Client: The target is a glutaredoxin family protein from sulfur-oxidizing symbionts, possibly just one domain of it, and the binder is a nanobody.

Target sequence: MVRLEFYYREGCHLCESMWHELGDYRSRNNLEFSCIDISRDESLETRYGDMVPVLAHGERVIGNYFLDPELLDAFLVNPD

Starting nanobody: EVQLVESGGGLVQAGGSLRLSCVASGITIPNKEIAWYRQPPGNERDWVATIARERSAYADSVKGRFTVSRDNAKNTLYLQMNSLEPEDTATYYCWDNRRKIWGQGTLVTVSS

Structure prediction before any mutation:
């Protein structure tokens, strides 16, 4: 089970677009997504406020703003 | 004080072109997410385009006709609008989602 964090803010159209484009990945049995609204956490706003949407695994940012399926696929080959 | 100020709107014939500007003050816009929205008369605001870093995204209704860009030296976001249609008539706004700041808008009227 690989756990990914999706950091977003309400009203962010790039966030909505990335979440929609993650559709095929979201249906996979080996992936779990946590959706986190950064506006509810001052430290997350400091860290990611100018970067959302952010797709991450722990401290590792996989990508931001736009989904890059090649980068995500490469990460999923060796997530550790 | 953070401000976004739009300009460049006006009356244009269908098929024509117009370039809108959004000048930011109190924040820097290089690499940041900034968007264009529009509000047709009597309707809600609709998303038009977003630029973030070196990439951009567009609403289906404007793809291929509108291009968003920025000039970092002038702290300015642009919207180049080509092949304009009467349905593009609206007040156009800049939007900074992180700070929840709208510009005052610039009116674009497209006549047939």

What is the site like?

Consultant: It combines charged target residues (Arg9, Glu10, Glu45, Asp50) with Cys12, helical His13 and Leu14, and an aromatic loop bearing Tyr65 and Phe66. Numbering runs sequentially along each chain, without an antibody scheme. Every structure and binding effect we discuss is computed, not measured.

Client: What happens with Asn31Phe, Ala57Val and Asn97Trp in the nanobody?

Consultant: Predicted affinity is essentially unchanged, so we keep the starting design. In CDR3, Trp97 trades asparagine's hydrogen bonds for packing against the target's Arg9, Gly11 and Cys12. Val57 settles against target Leu14, while position 31 loses its backbone hydrogen bond to target Tyr65. Gains and losses may cancel.

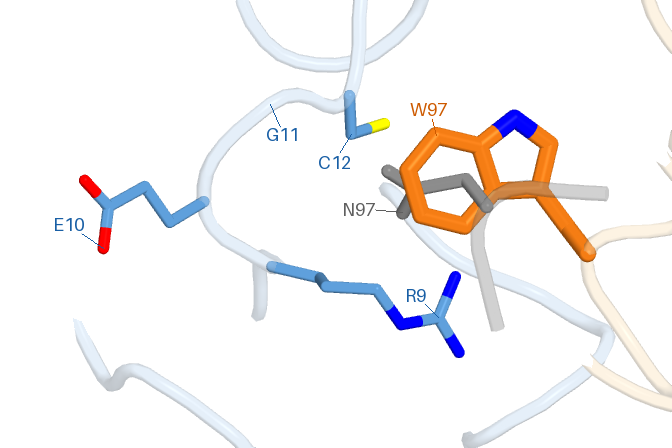
Asn97Trp beside target Arg9, Glu10, Gly11 and Cys12, with the old side chain gray, the new one orange and target residues blue. Here and below, any dashes link polar atoms that lie close in one sampled model; some don't hold up in repeat predictions, and the text doesn't count them.

Client: How about Thr50Ile and Ala52Ile in CDR2?

Consultant: Predicted affinity falls sharply. The original residues rest against the target's Leu14, Tyr65 and Phe66, and the candidate has no reliable modelled placement. Two isoleucines may be too bulky for this hydrophobic patch.

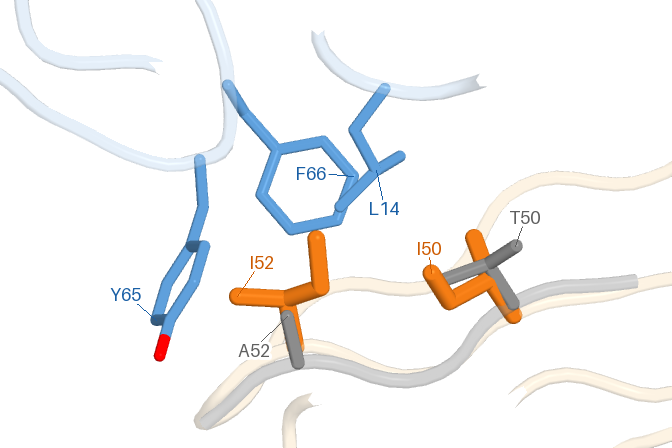
Thr50Ile and Ala52Ile overlaid on the earlier pose, near target Leu14, Tyr65 and Phe66.

Client: And Arg53Gly with Lys100Arg?

Consultant: This candidate is a better predicted binder and becomes the current lead. Gly53 in CDR2 gives up arginine's hydrogen bond to target Asn64 and most of its contact with Tyr65. Arg100 in CDR3 keeps lysine's hydrogen bond to the target's Glu10 backbone. The contacts don't explain the gain, and either mutation could be responsible.

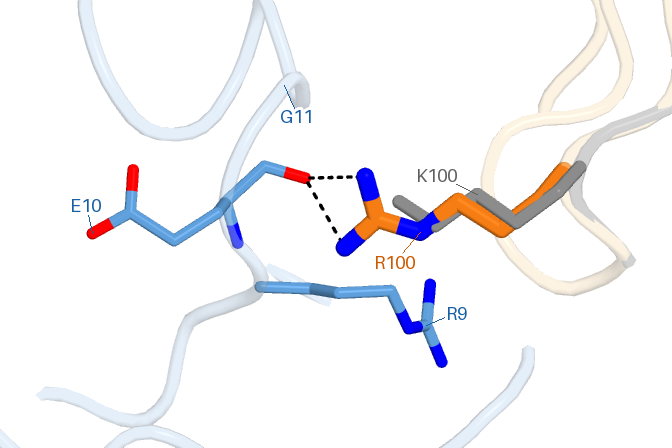
Lys100Arg beside target Arg9, Glu10 and Gly11.

Client: What do Lys32Asn and Ser56Thr do to that lead?

Consultant: Together they are computed to be unfavorable. Neutral Asn32 in CDR1 still touches target Asp50 but cannot form lysine's salt bridge, and the lead's bridge from binder Arg99 to Asp50 also disappears. Position 56 only grazes target Phe66 either way. Lost charge pairing probably outweighs new hydrogen bonds from binder Glu33.

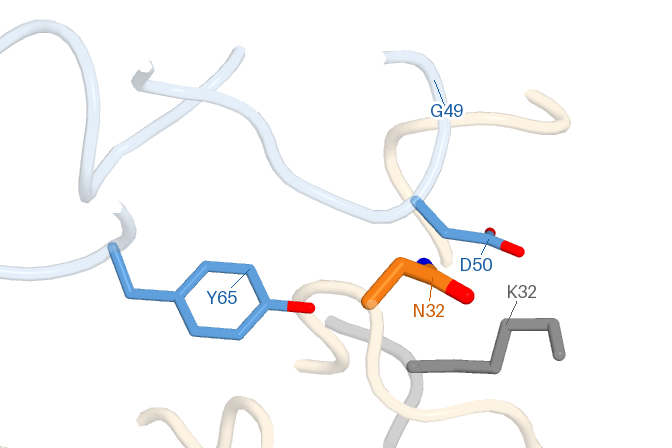
Lys32Asn near target Gly49, Asp50 and Tyr65.

Client: What about Thr50Val and Arg100Lys?

Consultant: Predicted affinity falls. Val50 packs against target Leu14 as threonine does, and Lys100 retains the hydrogen bond to target Glu10's backbone. Both mutations are conservative, and the contacts offer no explanation.

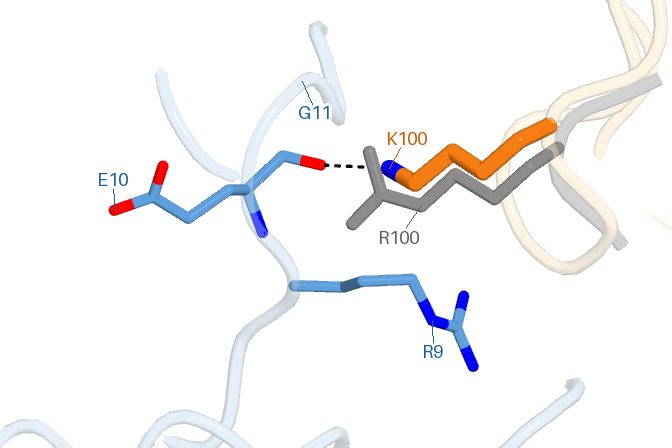
Arg100Lys alongside target Arg9, Glu10 and Gly11.

Client: Suppose we take Ala52Trp and Arg99Trp.

Consultant: That gives a much poorer predicted binder. The lead has Ala52 against target Tyr65 and Arg99 paired with target Asp50, but the candidate finds no convincing pose. Crowding at position 52 would fit the isoleucine result, though the lost charge could also matter.

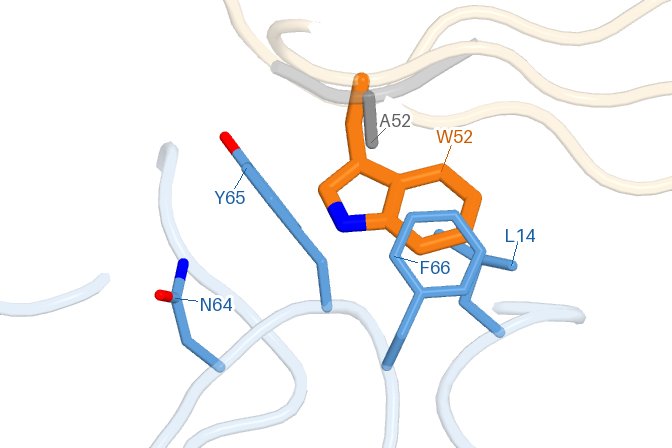
Ala52Trp superimposed on the earlier pose, with target Leu14, Asn64, Tyr65 and Phe66.

Client: How does CDR3 take Asn97Arg, Arg99Ile and Arg100Tyr?

Consultant: The trio is computed to be strongly unfavorable. The replaced residues contact the target's Cys12, Asp50 and Glu10, respectively, and no dependable pose remains. Arg97 might be repelled by target Arg9, while Ile99 cannot make a salt bridge, but the effects are inseparable.

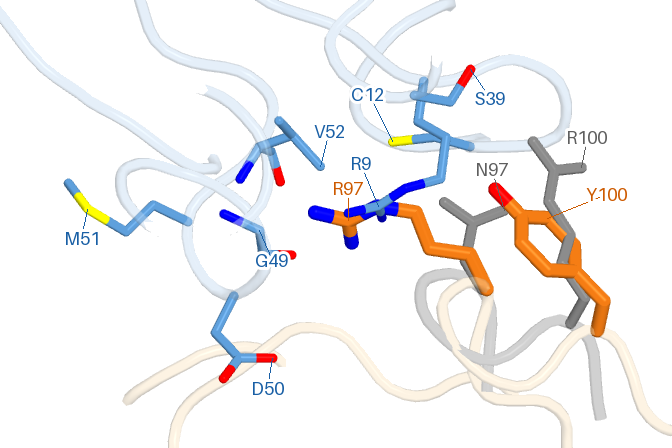
Asn97Arg and Arg100Tyr placed on the earlier pose, with target residues including Arg9, Cys12, Asp50 and Val52.

Client: And Gly53Tyr plus Arg99Gln?

Consultant: Predicted affinity drops. Tyr53 packs against target Tyr65, which glycine hardly reaches, but Gln99 loses the salt bridge to target Asp50, and binder Lys32 stops packing there. The added aromatic contact seemingly fails to compensate.

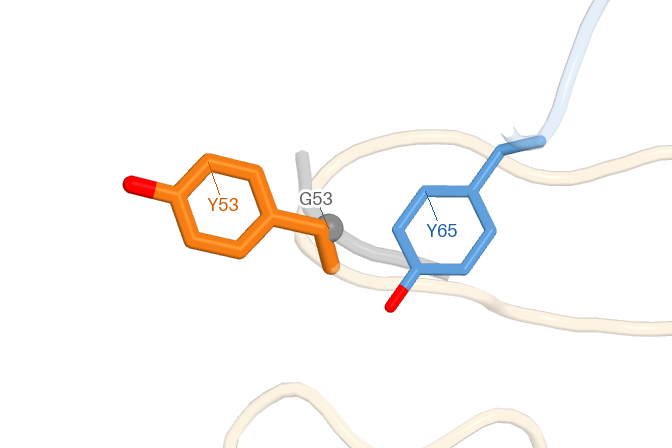
Gly53Tyr next to target Tyr65.

Client: What comes of Asn31Arg and Arg98Gly?

Consultant: A large fall in predicted affinity. In the lead, Asn31 makes a backbone hydrogen bond to target Tyr65, while Arg98 in CDR3 packs against target Arg9, Gly49 and Asp50 and forms salt bridges with Glu45 and Asp50. Glycine has no side chain to fill that space, which may be why the candidate's placement is unresolved.

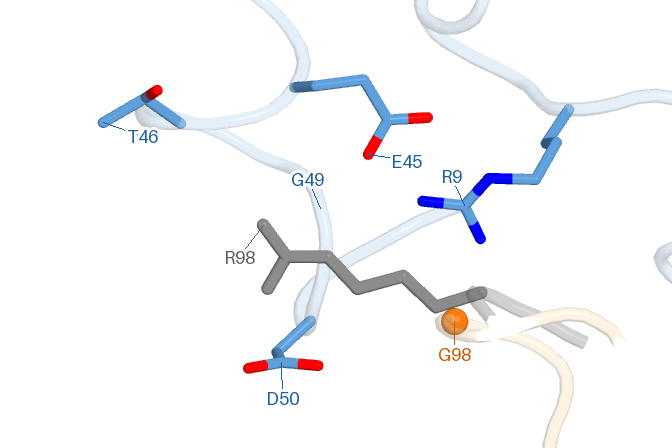
Arg98Gly laid over the earlier pose, near target Arg9, Glu45, Gly49 and Asp50.

Client: How do Glu33Thr, Arg55Lys and Trp95Ala fare?

Consultant: They are computed to be roughly neutral, and the current lead stays. Thr33 in CDR1 only brushes target Leu14, where glutamate packs. Lys55 in CDR2 preserves contact with target Phe66, and Ala95 loses a marginal touch on target Gly11. Binder Lys32's salt bridge and two hydrogen bonds also go, so the contacts don't account for the level outcome.

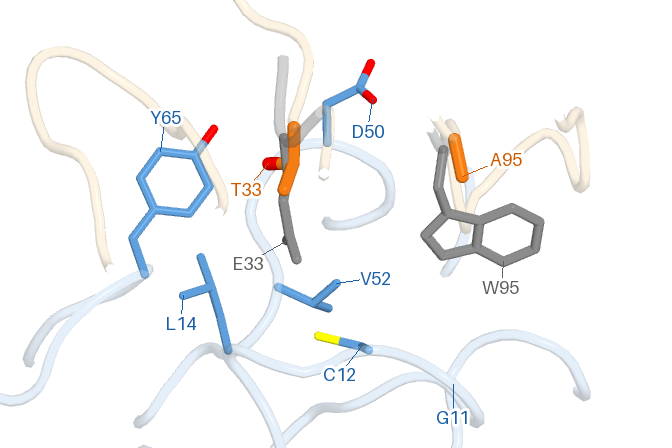
Glu33Thr and Trp95Ala, with target residues including Gly11, Leu14, Asp50 and Tyr65.

Client: What about Arg55Asp with Arg100Lys?

Consultant: The candidate is a poorer predicted binder. Contacts with target Phe66 and Glu10 persist, and binder Ala52 even gains packing on Phe66. Both candidates reverting to Lys100 lose ground, which suggests a preference for arginine, although the charge reversal at 55 may contribute here.

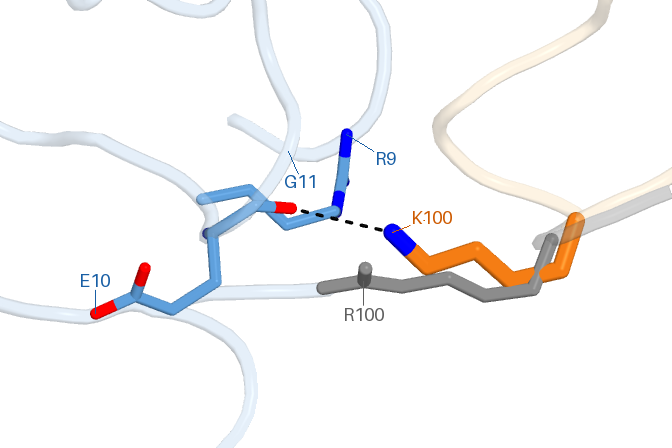
Arg100Lys near target Arg9, Glu10 and Gly11.

Client: And Arg55Leu with Arg98Ile?

Consultant: Predicted affinity falls steeply, and no trustworthy pose emerges. Leucine could plausibly replace arginine against target Phe66. Short, branched isoleucine seems a worse match for the polar surface around target Glu45 and Asp50, though neither mutation is tested alone.

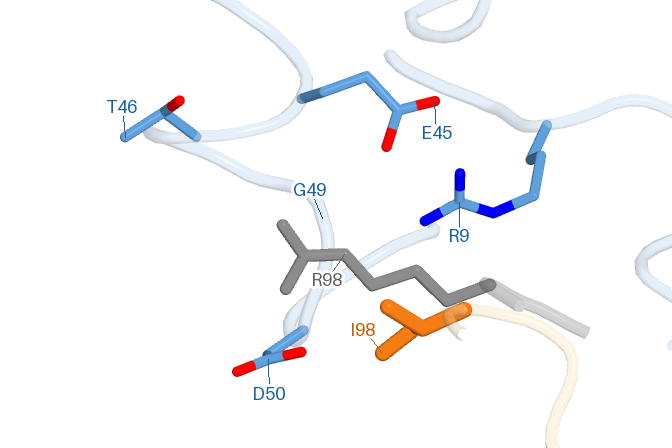
Arg98Ile overlaid on the earlier pose, beside target Arg9, Glu45, Gly49 and Asp50.

Client: Consider Gly53Leu, Arg55Glu and Arg100Tyr.

Consultant: This is a far poorer predicted binder, with no settled position on the target. The mutations add bulk near target Tyr65, reverse a charge beside Phe66 and replace the arginine bonded to Glu10's backbone. Both Tyr100 candidates fare badly, but each carries other suspects.

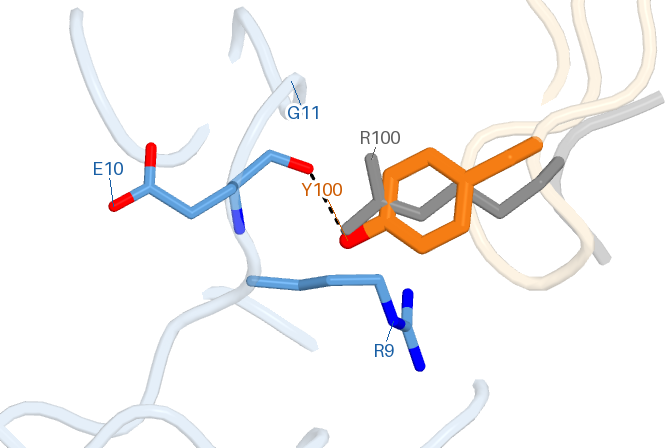
Arg100Tyr on the earlier pose, with target Arg9, Glu10 and Gly11.

Client: What of Ala57Tyr and Arg98Gly?

Consultant: The pair is computed to be highly unfavorable. Ala57 in CDR2 sits at the fringe of target Leu14 and Phe66, where tyrosine may not fit. The candidate cannot be placed reliably, and emptying position 98 is again a plausible cause.

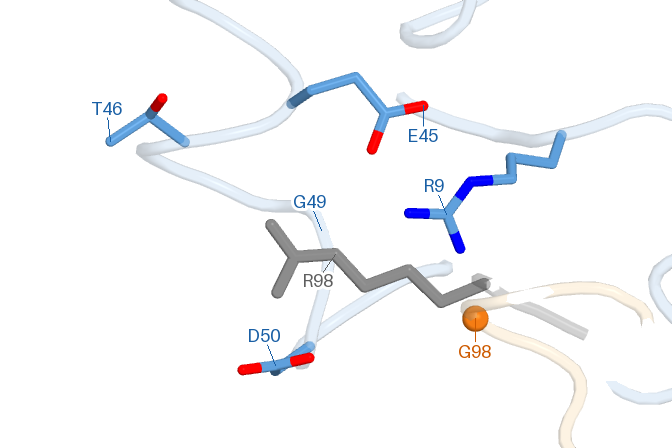
Arg98Gly set into the earlier pose, by target Arg9, Glu45, Gly49 and Asp50.

Client: And Asn97Asp alongside Arg98Gly?

Consultant: Predicted affinity plunges. The lead's Asn97 lies against target Cys12, but there is no credible pose in which to judge aspartate. Three candidates with Gly98 now share this outcome, pointing toward the glycine more than its partners.

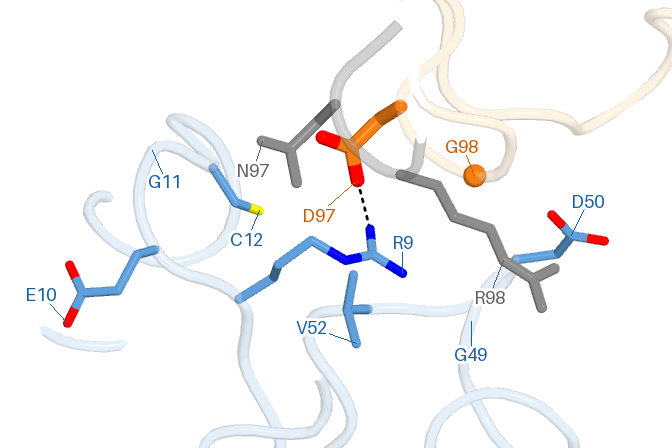
Asn97Asp and Arg98Gly superimposed on the earlier pose, with target residues including Arg9, Cys12 and Asp50.

Client: How about Thr50Val with Arg98Lys?

Consultant: They make a poorer predicted binder. Lys98 keeps the salt bridge to target Asp50 but loses Glu45 and Gly49, and binder Arg99's bridge goes too. Positive charge alone may not replace arginine's broad, flat end. Val50 still contacts target Leu14, but it appears in another losing candidate and could share the blame.

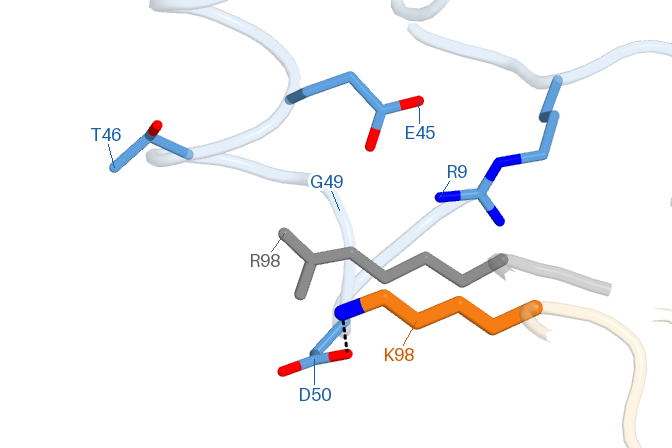
Arg98Lys among target Arg9, Glu45, Gly49 and Asp50.

Client: What happens with Pro30Ser, Glu33Tyr and Arg98Tyr?

Consultant: Predicted affinity rises, making this the current lead. Where Glu33 packs only on target Leu14, Tyr33 also reaches Cys12 and Tyr65 and hydrogen-bonds to the backbone of His13 and Leu14. Tyr98 lies against target Gly49 and Asp50, giving up arginine's salt bridges but also its like-charge encounter with Arg9. Position 30 makes no lasting contact either way.

Elsewhere, binder Arg55 gains a hydrogen bond to target Leu67's backbone, while Arg99's salt bridge and Asn31's hydrogen bond go. Aromatic packing and polar anchoring may outweigh the losses, though no single mutation can be credited.

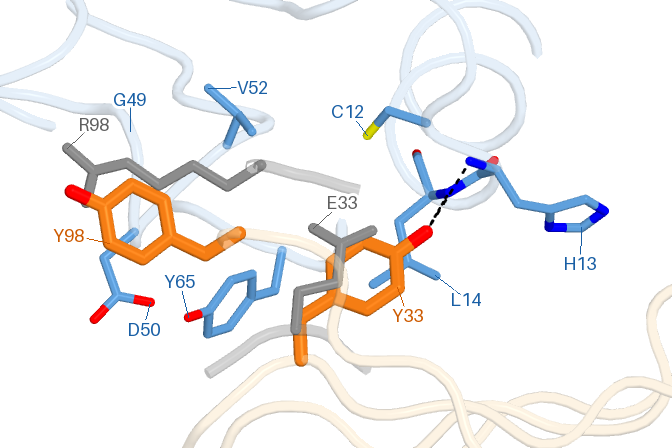
Glu33Tyr and Arg98Tyr, with target residues including His13, Leu14, Gly49, Asp50 and Tyr65.

Client: And Asn31Gly with Asn97Asp on that lead?

Consultant: They are computed to be favorable, and both are kept. Position 31 only skims target Tyr65 before and after. Asn97 makes glancing contacts with target Arg9, Cys12 and Val52, whereas Asp97 forms a salt bridge with Arg9. That pairing is the likelier source of the gain, and it suggests that aspartate's earlier poor showing comes from its Gly98 background.

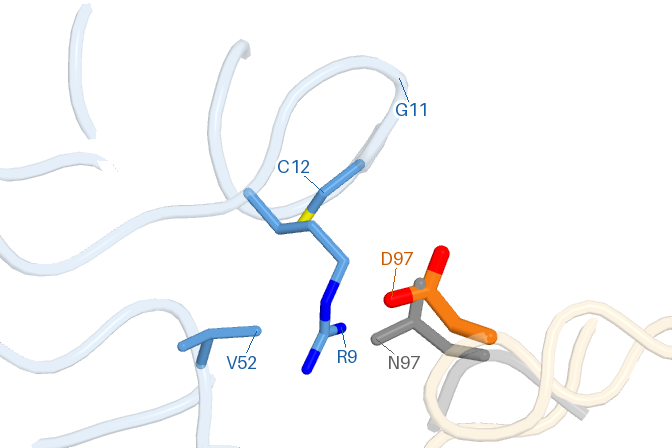
Asn97Asp near target Arg9, Gly11, Cys12 and Val52.

Client: Which design comes out best overall?

Consultant: That one, carrying Pro30Ser, Asn31Gly, Glu33Tyr, Arg53Gly, Asn97Asp, Arg98Tyr and Lys100Arg. It is a far better predicted binder than the start, although confidence in its modelled interface is only moderate.

Final sequence: EVQLVESGGGLVQAGGSLRLSCVASGITISGKYIAWYRQPPGNERDWVATIAGERSAYADSVKGRFTVSRDNAKNTLYLQMNSLEPEDTATYYCWDDYRRIWGQGTLVTVSS

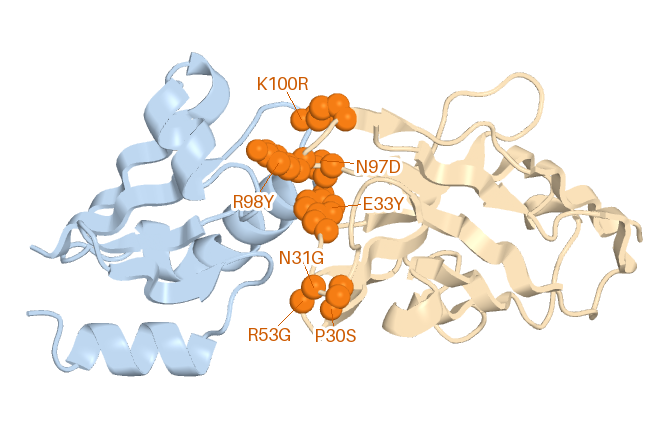
The whole final complex, with the target pale blue, the binder pale orange and side chains that differ from the start as orange spheres.

Client: So what does this target want from a binder?

Consultant: The predictions favor matched charges beside a closely fitted hydrophobic patch. On the charged side, that means binder Lys32 paired with target Asp50, Asp97 paired with target Arg9, and Arg100 hydrogen-bonded to target Glu10's backbone. Position 98 seems to need a large, flat side chain over target Gly49 and Asp50, either arginine or, in the best design, tyrosine.

On the hydrophobic side, they favor binder Tyr33, which packs against target Leu14 and Tyr65 while bonding to the backbone of His13 and Leu14. Framework Trp47 covers target His13, the binder's small Thr50 and Ala52 fit against Leu14, Tyr65 and Phe66, and its Arg55 spans target Phe66 and Leu67.

In the binder, the predictions discourage bulk at 50 and 52, glycine or isoleucine at 98, losing the charge at 32, and replacing Arg100. Because every candidate combines mutations, each of these preferences remains an inference.